Q: The target is a DUF4371 domain-containing protein from Populus, possibly just one domain of it.

Target sequence: MEDQMFQILRLSYDCLDDSGQQCFVYCALFDERHKIVKGVLIESFIKEGIIKEMSRQATLDNGHSILDRLENVCLLERIDGGSVVKMHDLLRDMVIQILDEYSLVTSIFINTIMHNFLNRLS

Starting minibinder: MTLRELKELFMEVAKQHGAAHLMVINPIAFREFREDNPDVDLDDEVTAEVFEDILNRVEELDEEMRRRLR

This is the structural model for those sequences.
Amino acid sequence: MEDQMFQILRLSYDCLDDSGQQCFVYCALFDERHKIVKGVLIESFIKEGIIKEMSRQATLDNGHSILDRLENVCLLERIDGGSVVKMHDLLRDMVIQILDEYSLVTSIFINTIMHNFLNRLS
Amino acid sequence: MTLRELKELFMEVAKQHGAAHLMVINPIAFREFREDNPDVDLDDEVTAEVFEDILNRVEELDEEMRRRLR
């Protein structure tokens, strides 16, 4: 029962485009107990280059669209009438699983980067 | 290579491995490095010391993300 829900949520994460996955992972970097005002989160996305800057209105619309998609697939929870979001408590185990899968990828990344950098020093 | 080219390399390799968390962490590590080293220009040659500093920042951010989720 919970396994079926986790499989559905994992599929939702896997089906996100790059910006959606990056925004979700960025939310995981914040303290999981913190409620985050959507405006603050969107400004963080802009600051870190997760969403492209366009006109002010188009940029804000894009940020809200990404958050709406995450909320609609239940990866984020709407709080306080929809102005605040947090990661659902049920997602803790799924995020831990995703990070465990990435631990080998991080090691491979570091080795690849070191190899490329050292080769360019010569 | 320049600091600009190094960031591009970090982002490209992360994308090749499908590592969404590194696509988030890498920009943060470079931003924090530049904030701590405002005299460093994007077109400056990266030394081994700078490279190691940035890799350490990436590793520290990865560990912190894992701690926050435990």
């Amino acid at each position: 029962m919970e396994d079926q829900m986790f499989q559905i949520l994992r599929l939702s994460y896997d089906c996100l485009d790059d910006s959606g996955q990056q925004c979700f992972v960025y939310c995981a970097l914040f303290d999981e107990r913190h409620k985050i005002v959507k405006g603050v989160l969107i400004e963080s996305f802009i600051k870190e280059g997760i969403i492209k800057e366009m006109s002010r209105q188009a940029t804000l619309d894009n940020g809200h669209s990404i958050l709406d998609r995450l909320e609609n697939v239940c990866l984020l929870e709407r709080i306080d009438g929809g102005s605040v979001v947090k990661m659902h408590d049920l997602l803790r185990d799924m995020v831990i699983q995703i990070l465990d899968e990435y631990s080998l990828v991080t090691s491979i990344f570091i080795n690849t980067i070191m190899h490329n950098f050292l080769n360019r020093l010569s | 290579m320049t600091l600009r080219e190094l960031k591009e390399l970090f982002m490209e390799v992360a994308k090749q491995h499908g590592a969404a968390h590194l696509m988030v962490i890498n920009p943060i590590a470079f931003r924090e490095f530049r904030e701590d080293n405002p005299d460093v220009d994007l077109d400056d040659e990266v030394t081994a010391e700078v490279f190691e500093d940035i890799l350490n920042r990436v590793e520290e951010l990865d560990e912190e993300m894992r701690r926050r989720l435990r």

A: All structures and binding effects here, however plausible, are computed rather than measured.

Q: The first candidate is P27H, in the binder's helix 2, where proline only grazes target E48. What happens?

A: Computed binding goes up sharply, making this the current lead. H27 hydrogen-bonds to target Q22 and the backbone of E48, and rests against E48, G49 and I50. Histidine probably helps by offering reach and polar groups that proline lacks. Elsewhere, binder K15 gains a salt bridge to target D18.

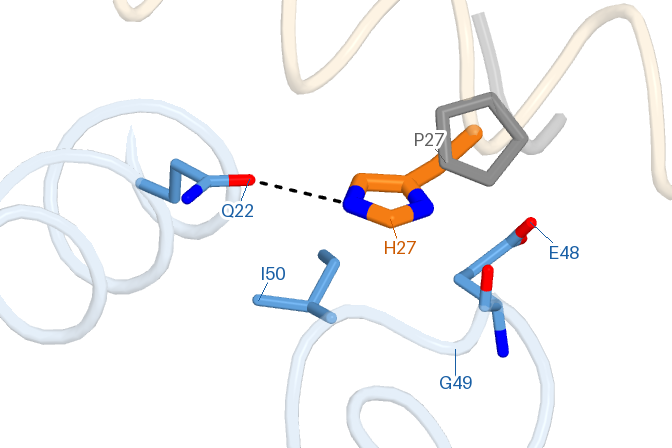
P27H beside target Q22, E48, G49 and I50, with the old side chain gray, the new one orange and target residues blue. In every panel, a dashed line is a polar contact in that particular model; the text goes by what most predictions agree on, which may be fewer bonds.

Q: What about A48M, in helix 3? The alanine scarcely reaches target F117.

A: Computed binding holds steady, so the lead stays. Methionine does lie against F117, but binder L55 loses target M114, perhaps offsetting the gain.

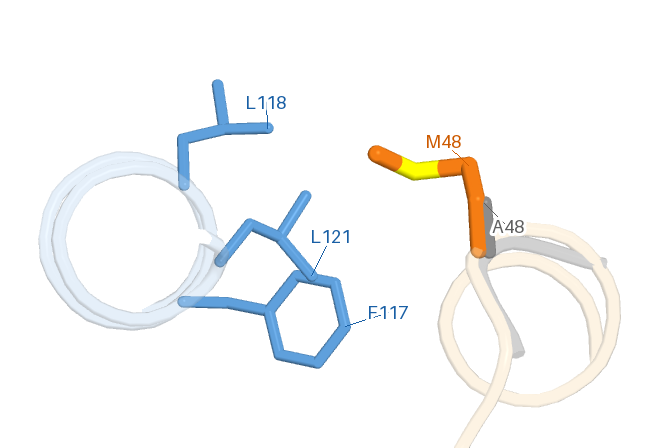
A48M near target F117, L118 and L121.

Q: Next come A19L, H21R and L55A. Loop residue A19 touches target Y102, H21 in helix 2 touches L99 and Y102, and L55 in helix 3 touches I110 and M114.

A: The predicted effect is strongly negative, and the edits are dropped. L19 adds target V105, but R21 trades its packing for a hydrogen bond to the Y102 backbone, and A55 keeps only I110. Binder R66 also loses target L99. Thinner nonpolar packing is a likely cause, though no single edit can be blamed.

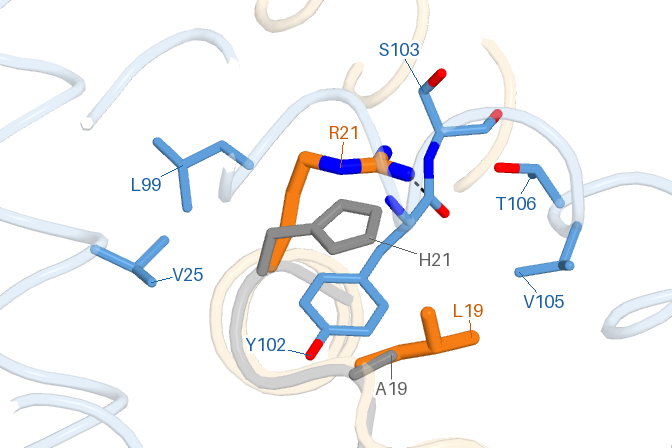
H21R and A19L with target V25, L99, Y102, S103, V105 and T106.

Q: How does A14W fare? This helix 1 alanine sits against target F109.

A: Computed binding goes down, so alanine stays. Tryptophan reaches target F109 and I113, but binder L9, F10 and V13 lose their contacts with I113, F109 and T112, respectively. The large ring seems to crowd its neighbors off the target.

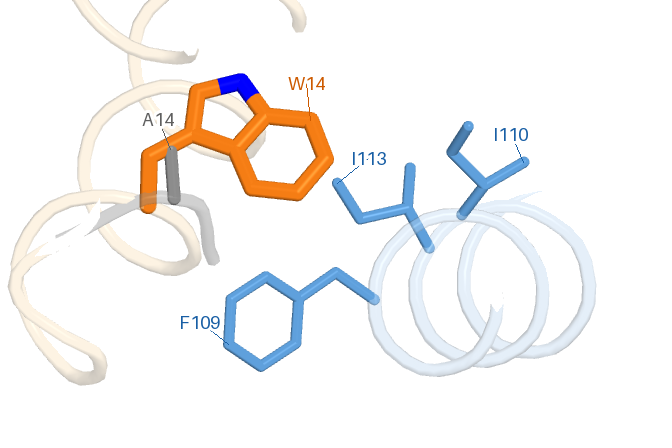
A14W beside target F109, I110 and I113.

Q: Take H17L, M23Q and A48M together. H17 in helix 1 touches target V105, M23 in helix 2 touches Q22, and A48 in helix 3 brushes F117.

A: Computed binding goes up, and all three edits enter the current lead. L17 covers target V105, I108 and F109, a nonpolar patch suited to leucine. Q23 adds a hydrogen bond to Q22, and M48 meets F117. Binder V24, I28 and M65 also pick up target F30. Since A48M alone was neutral, the other two edits are likelier contributors, but their shares are unknown.

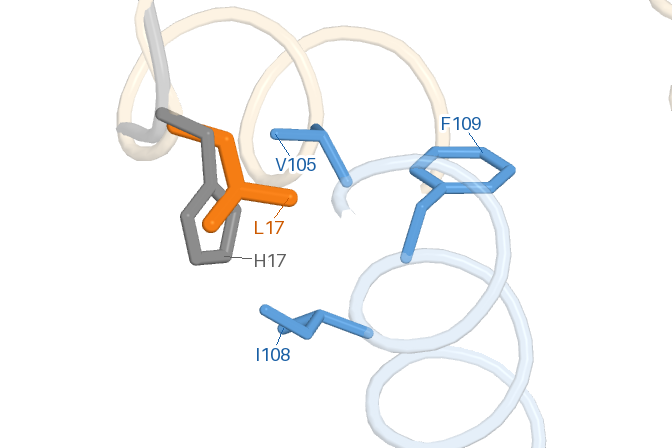
H17L with target V105, I108 and F109.

Q: Now V13E, D62R and R70Q. V13 in helix 1 contacts target F109, T112 and I113. D62 in helix 3 hydrogen-bonds to T106, and R70 at the binder's tail forms a salt bridge with D100.

A: Here the predicted effect is negative, and the lead is unchanged. E13 keeps the same partners but puts a charge on a largely nonpolar surface. R62 touches T106 without the hydrogen bond, and Q70 gives up the salt bridge, although binder R66 takes it over. Any of these could contribute.

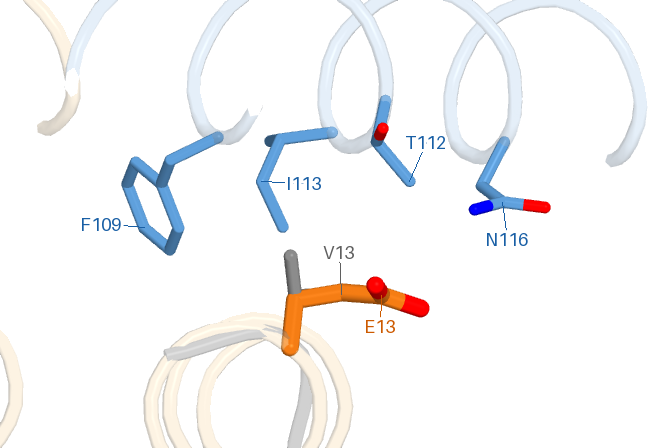
V13E among target F109, T112, I113 and N116.

Q: And E5Q, V13L and D62G? In helix 1, E5 has no lasting target contact, while V13 lies on target F109, T112 and I113. D62 in helix 3 bonds to T106.

A: Computed binding goes down steeply, so none is kept. Q5 remains out of contact, L13 retains valine's partners, and G62 loses T106. Binder A14, L17 and L55 each shed a nonpolar contact. Leucine may shift the fit, and glycine may loosen helix 3, but these effects aren't separated.

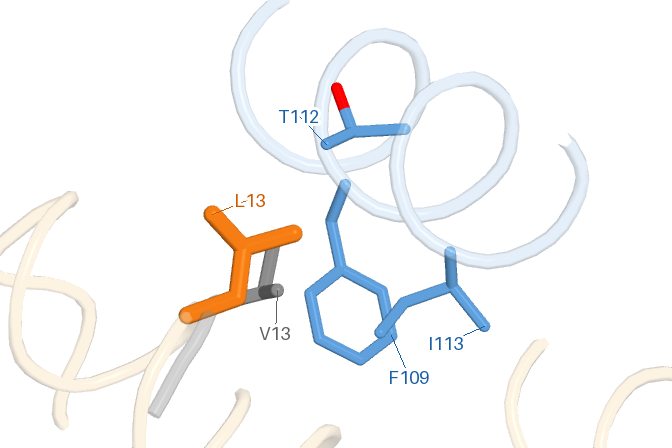
V13L against target F109, T112 and I113.

Q: The next candidate combines L9D, I28L and R68A. L9 in helix 1 touches target I113 and N116, I28 in helix 2 touches F30, and R68 in helix 3 pairs with E32.

A: The predicted effect is about neutral, leaving the lead in place. D9 loses I113 but hydrogen-bonds to N116, and L28 adds E48. A68 lacks the salt bridge, while its backbone bonds to target R92. Gains and losses may cancel.

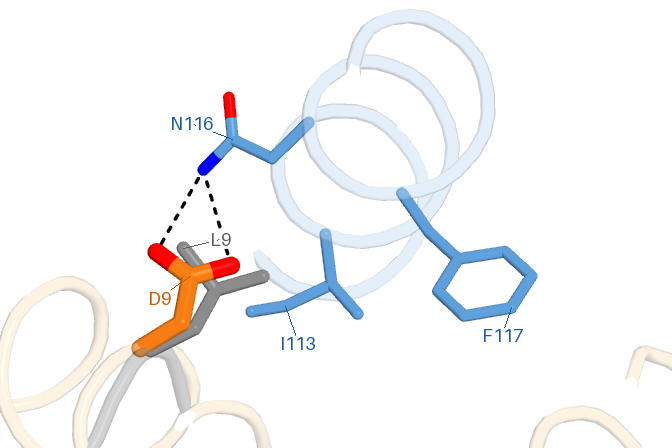
L9D near target I113, N116 and F117.

Q: What do A20L, H21I and V24S do in helix 2? A20 touches target Q21, H21 touches L99 and Y102, and V24 nestles among Q22, V25, Y26 and F30.

A: They have a strongly negative predicted effect and are discarded. The binder has no reliable placement on the target, so new contacts can't be described. Small, polar serine may fill valine's mostly nonpolar site poorly, but the other edits could matter too.

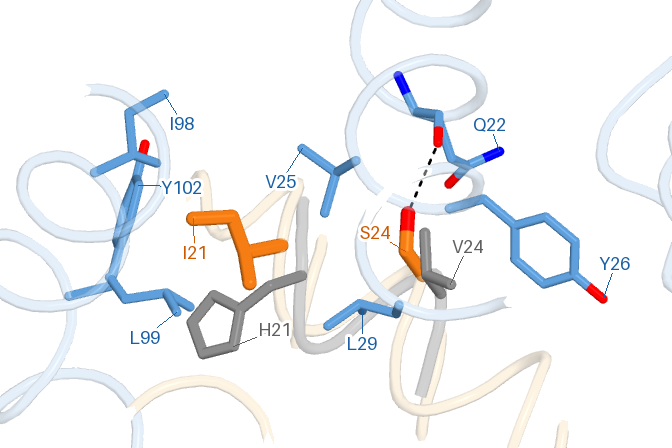
H21I and V24S with target Q22, V25, Y26, L29, I98, L99 and Y102.

Q: Suppose A14G removes the helix 1 methyl group that touches target F109.

A: There is no clear change in computed binding, and the lead keeps alanine. Glycine hardly meets F109, but binder N26 now does. Together with A14W, this suggests that avoiding bulk matters more here than the methyl contact.

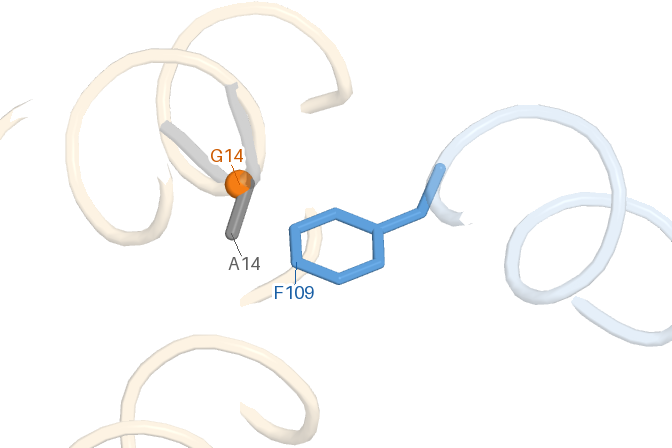
A14G beside target F109.

Q: Consider V13Y, L17Y and I28W. In helix 1, V13 contacts target F109, T112 and I113, and L17 contacts V105, I108 and F109. I28 in helix 2 meets F30.

A: Down goes computed binding, by a wide margin, and the lead stands. Y13 adds a hydrogen bond to target N116, but Y17 loses I108 and W28 moves from F30 to L29. Binder K15 also loses its salt bridge. Together, the three aromatic side chains may be too bulky for these sites.

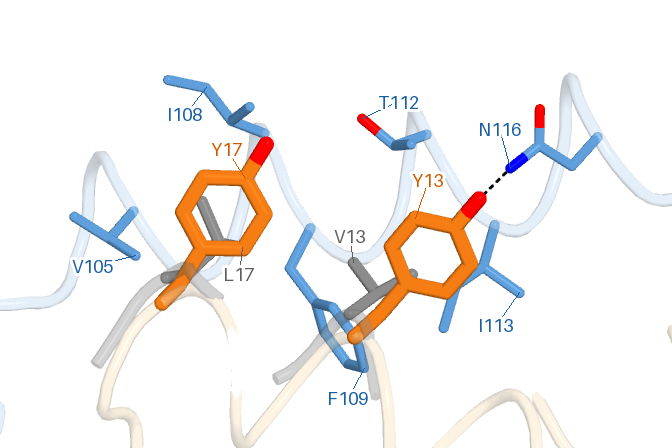
L17Y and V13Y with target V105, I108, F109, T112, I113 and N116.

Q: What about V24E alone? This is the helix 2 valine surrounded by target Q22, V25, Y26 and F30.

A: The predicted effect is large and negative, so valine stays. Glutamate hydrogen-bonds to the Y26 backbone and touches Y26 and I50, but loses Q22, V25 and F30. One hydrogen bond probably can't repay the lost packing and the cost of partly burying a charge.

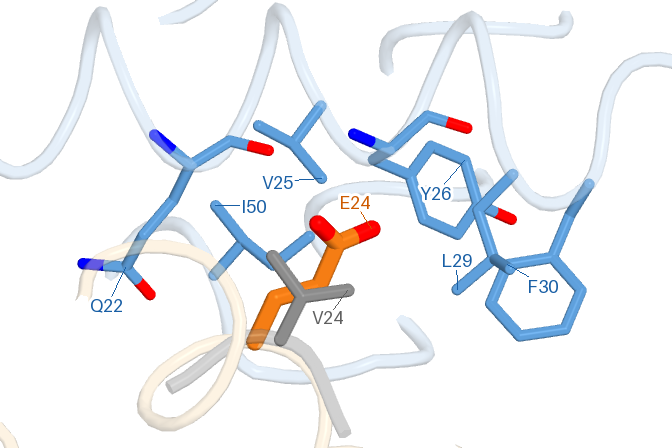
V24E among target Q22, V25, Y26, L29, F30 and I50.

Q: Another candidate has V24S, M48F and L55F. V24 occupies that same site, while in helix 3, M48 touches target F117 and L55 touches I110 and I113.

A: Computed binding goes down heavily, with no trustworthy binding arrangement, and the edits are set aside. Both candidates containing V24S end this way, which fits a need for nonpolar packing at position 24. Serine never appears alone, though, and the phenylalanines could also interfere.

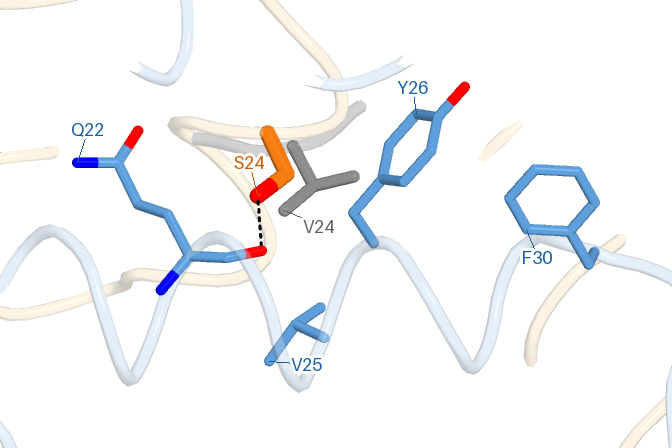
V24S with target Q22, V25, Y26 and F30.

Q: R68E reverses a charge in helix 3, where arginine forms a salt bridge with target E32. What follows?

A: Computed binding is essentially unchanged, as is the lead. E68 has no persistent target contact. The bridge apparently contributes little, consistent with the neutral candidate containing R68A.

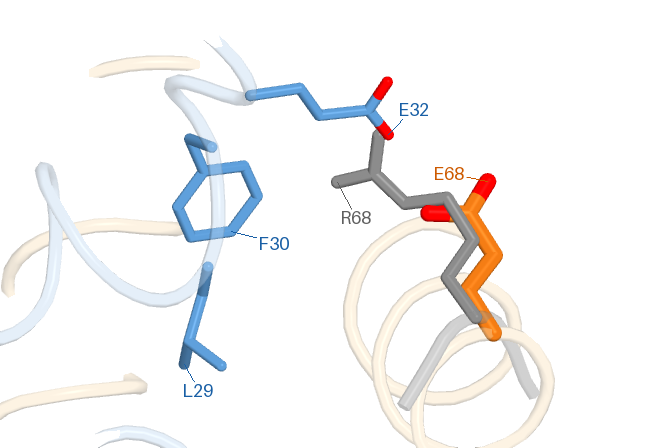
R68E near target L29, F30 and E32.

Q: And E59Y, where the helix 3 glutamate leans on target I110?

A: The predicted effect is negligible, so glutamate remains. Tyrosine leans on I110 too and finds no new partner. Either side chain seems able to supply this contact.

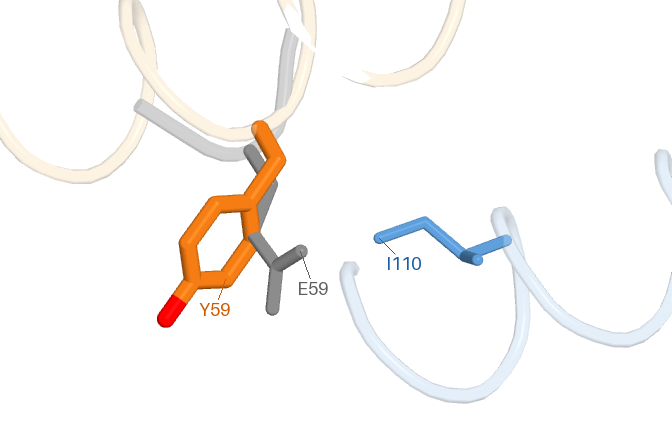
E59Y beside target I110.

Q: How about L9I in helix 1? Leucine contacts target I113 and N116.

A: Computed binding goes down, and leucine is retained. Isoleucine keeps N116 and gains R120 but loses I113. Its branching near the backbone may fit less well. Losing I113 is not a full explanation, since the neutral candidate containing L9D loses it too.

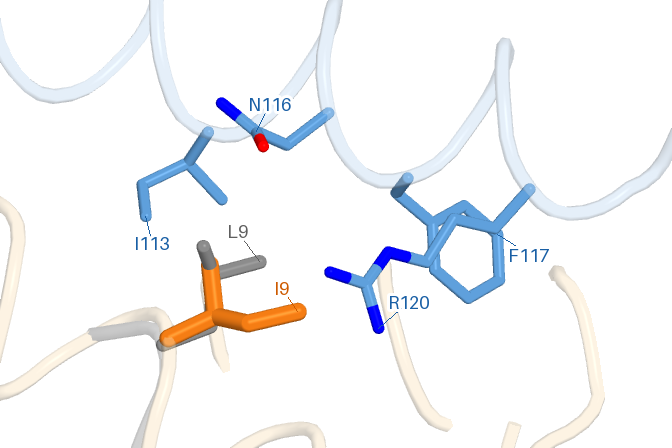
L9I with target I113, N116, F117 and R120.

Q: Now A14E, L22I and L69N. A14 in helix 1 and L22 in helix 2 both touch target F109, while L69 in helix 3 touches L29, R92 and I96.

A: The predicted effect is strongly negative, and none carries forward. E14 only skims F109, and I22 adds T106. N69 loses L29, gains V95 and hydrogen-bonds to the A28 backbone. Binder K15 loses its salt bridge, and L6 and L17 each lose a contact. Polar side chains in nonpolar surroundings may be responsible, but no edit is isolated.

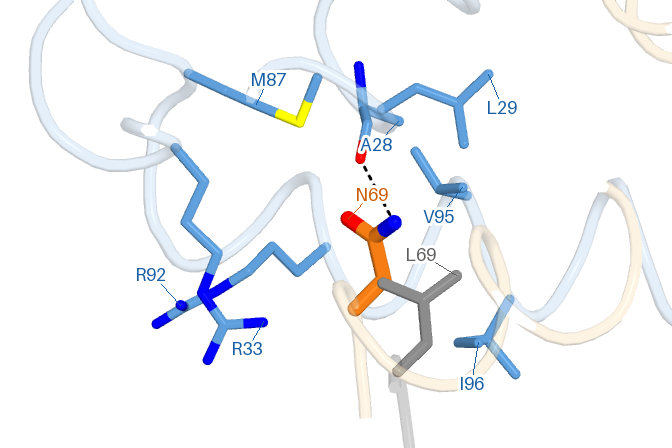
L69N among target A28, L29, R33, M87, R92, V95 and I96.

Q: Which design is best overall?

A: The one carrying P27H, H17L, M23Q and A48M. Its computed binding is far above the start's, and its interface is confidently predicted.

Final sequence: MTLRELKELFMEVAKQLGAAHLQVINHIAFREFREDNPDVDLDDEVTMEVFEDILNRVEELDEEMRRRLR

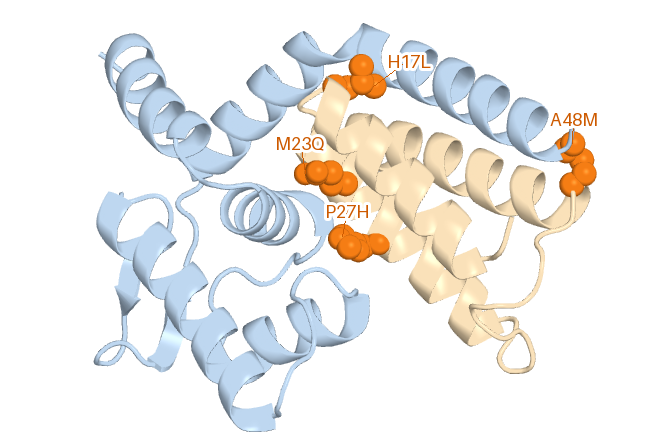
The whole final complex, with the target pale blue, the binder pale orange and side chains that differ from the start as orange spheres.

Q: What does this target want from a binder?

A: The predictions favor broad nonpolar packing supported by well-placed hydrogen bonds. The clearest preferences are in binder helix 2: histidine at 27, bonding to target Q22 and the backbone around E48 and G49, and compact, nonpolar valine at 24, against V25, Y26 and F30.

Along the target helix running from V105 to F117, the modelled interface uses binder L9, F10, V13, L17, L22, F51 and L55, with a small residue at 14. Binder H21 covers target L99 and Y102, L69 covers L29 and I96, and Q23 and D62 hydrogen-bond to Q22 and T106. Apart from positions 9 and 14, these choices rest on contacts or combined edits, so they are less certain.

Binder positions 48, 59 and 68 tolerate the substitutions tried. The predictions argue against glutamate and probably serine at 24, tryptophan at 14, isoleucine at 9, and aromatic side chains at 13, 17 and 28 together. They favor an added contact most when the surrounding packing survives.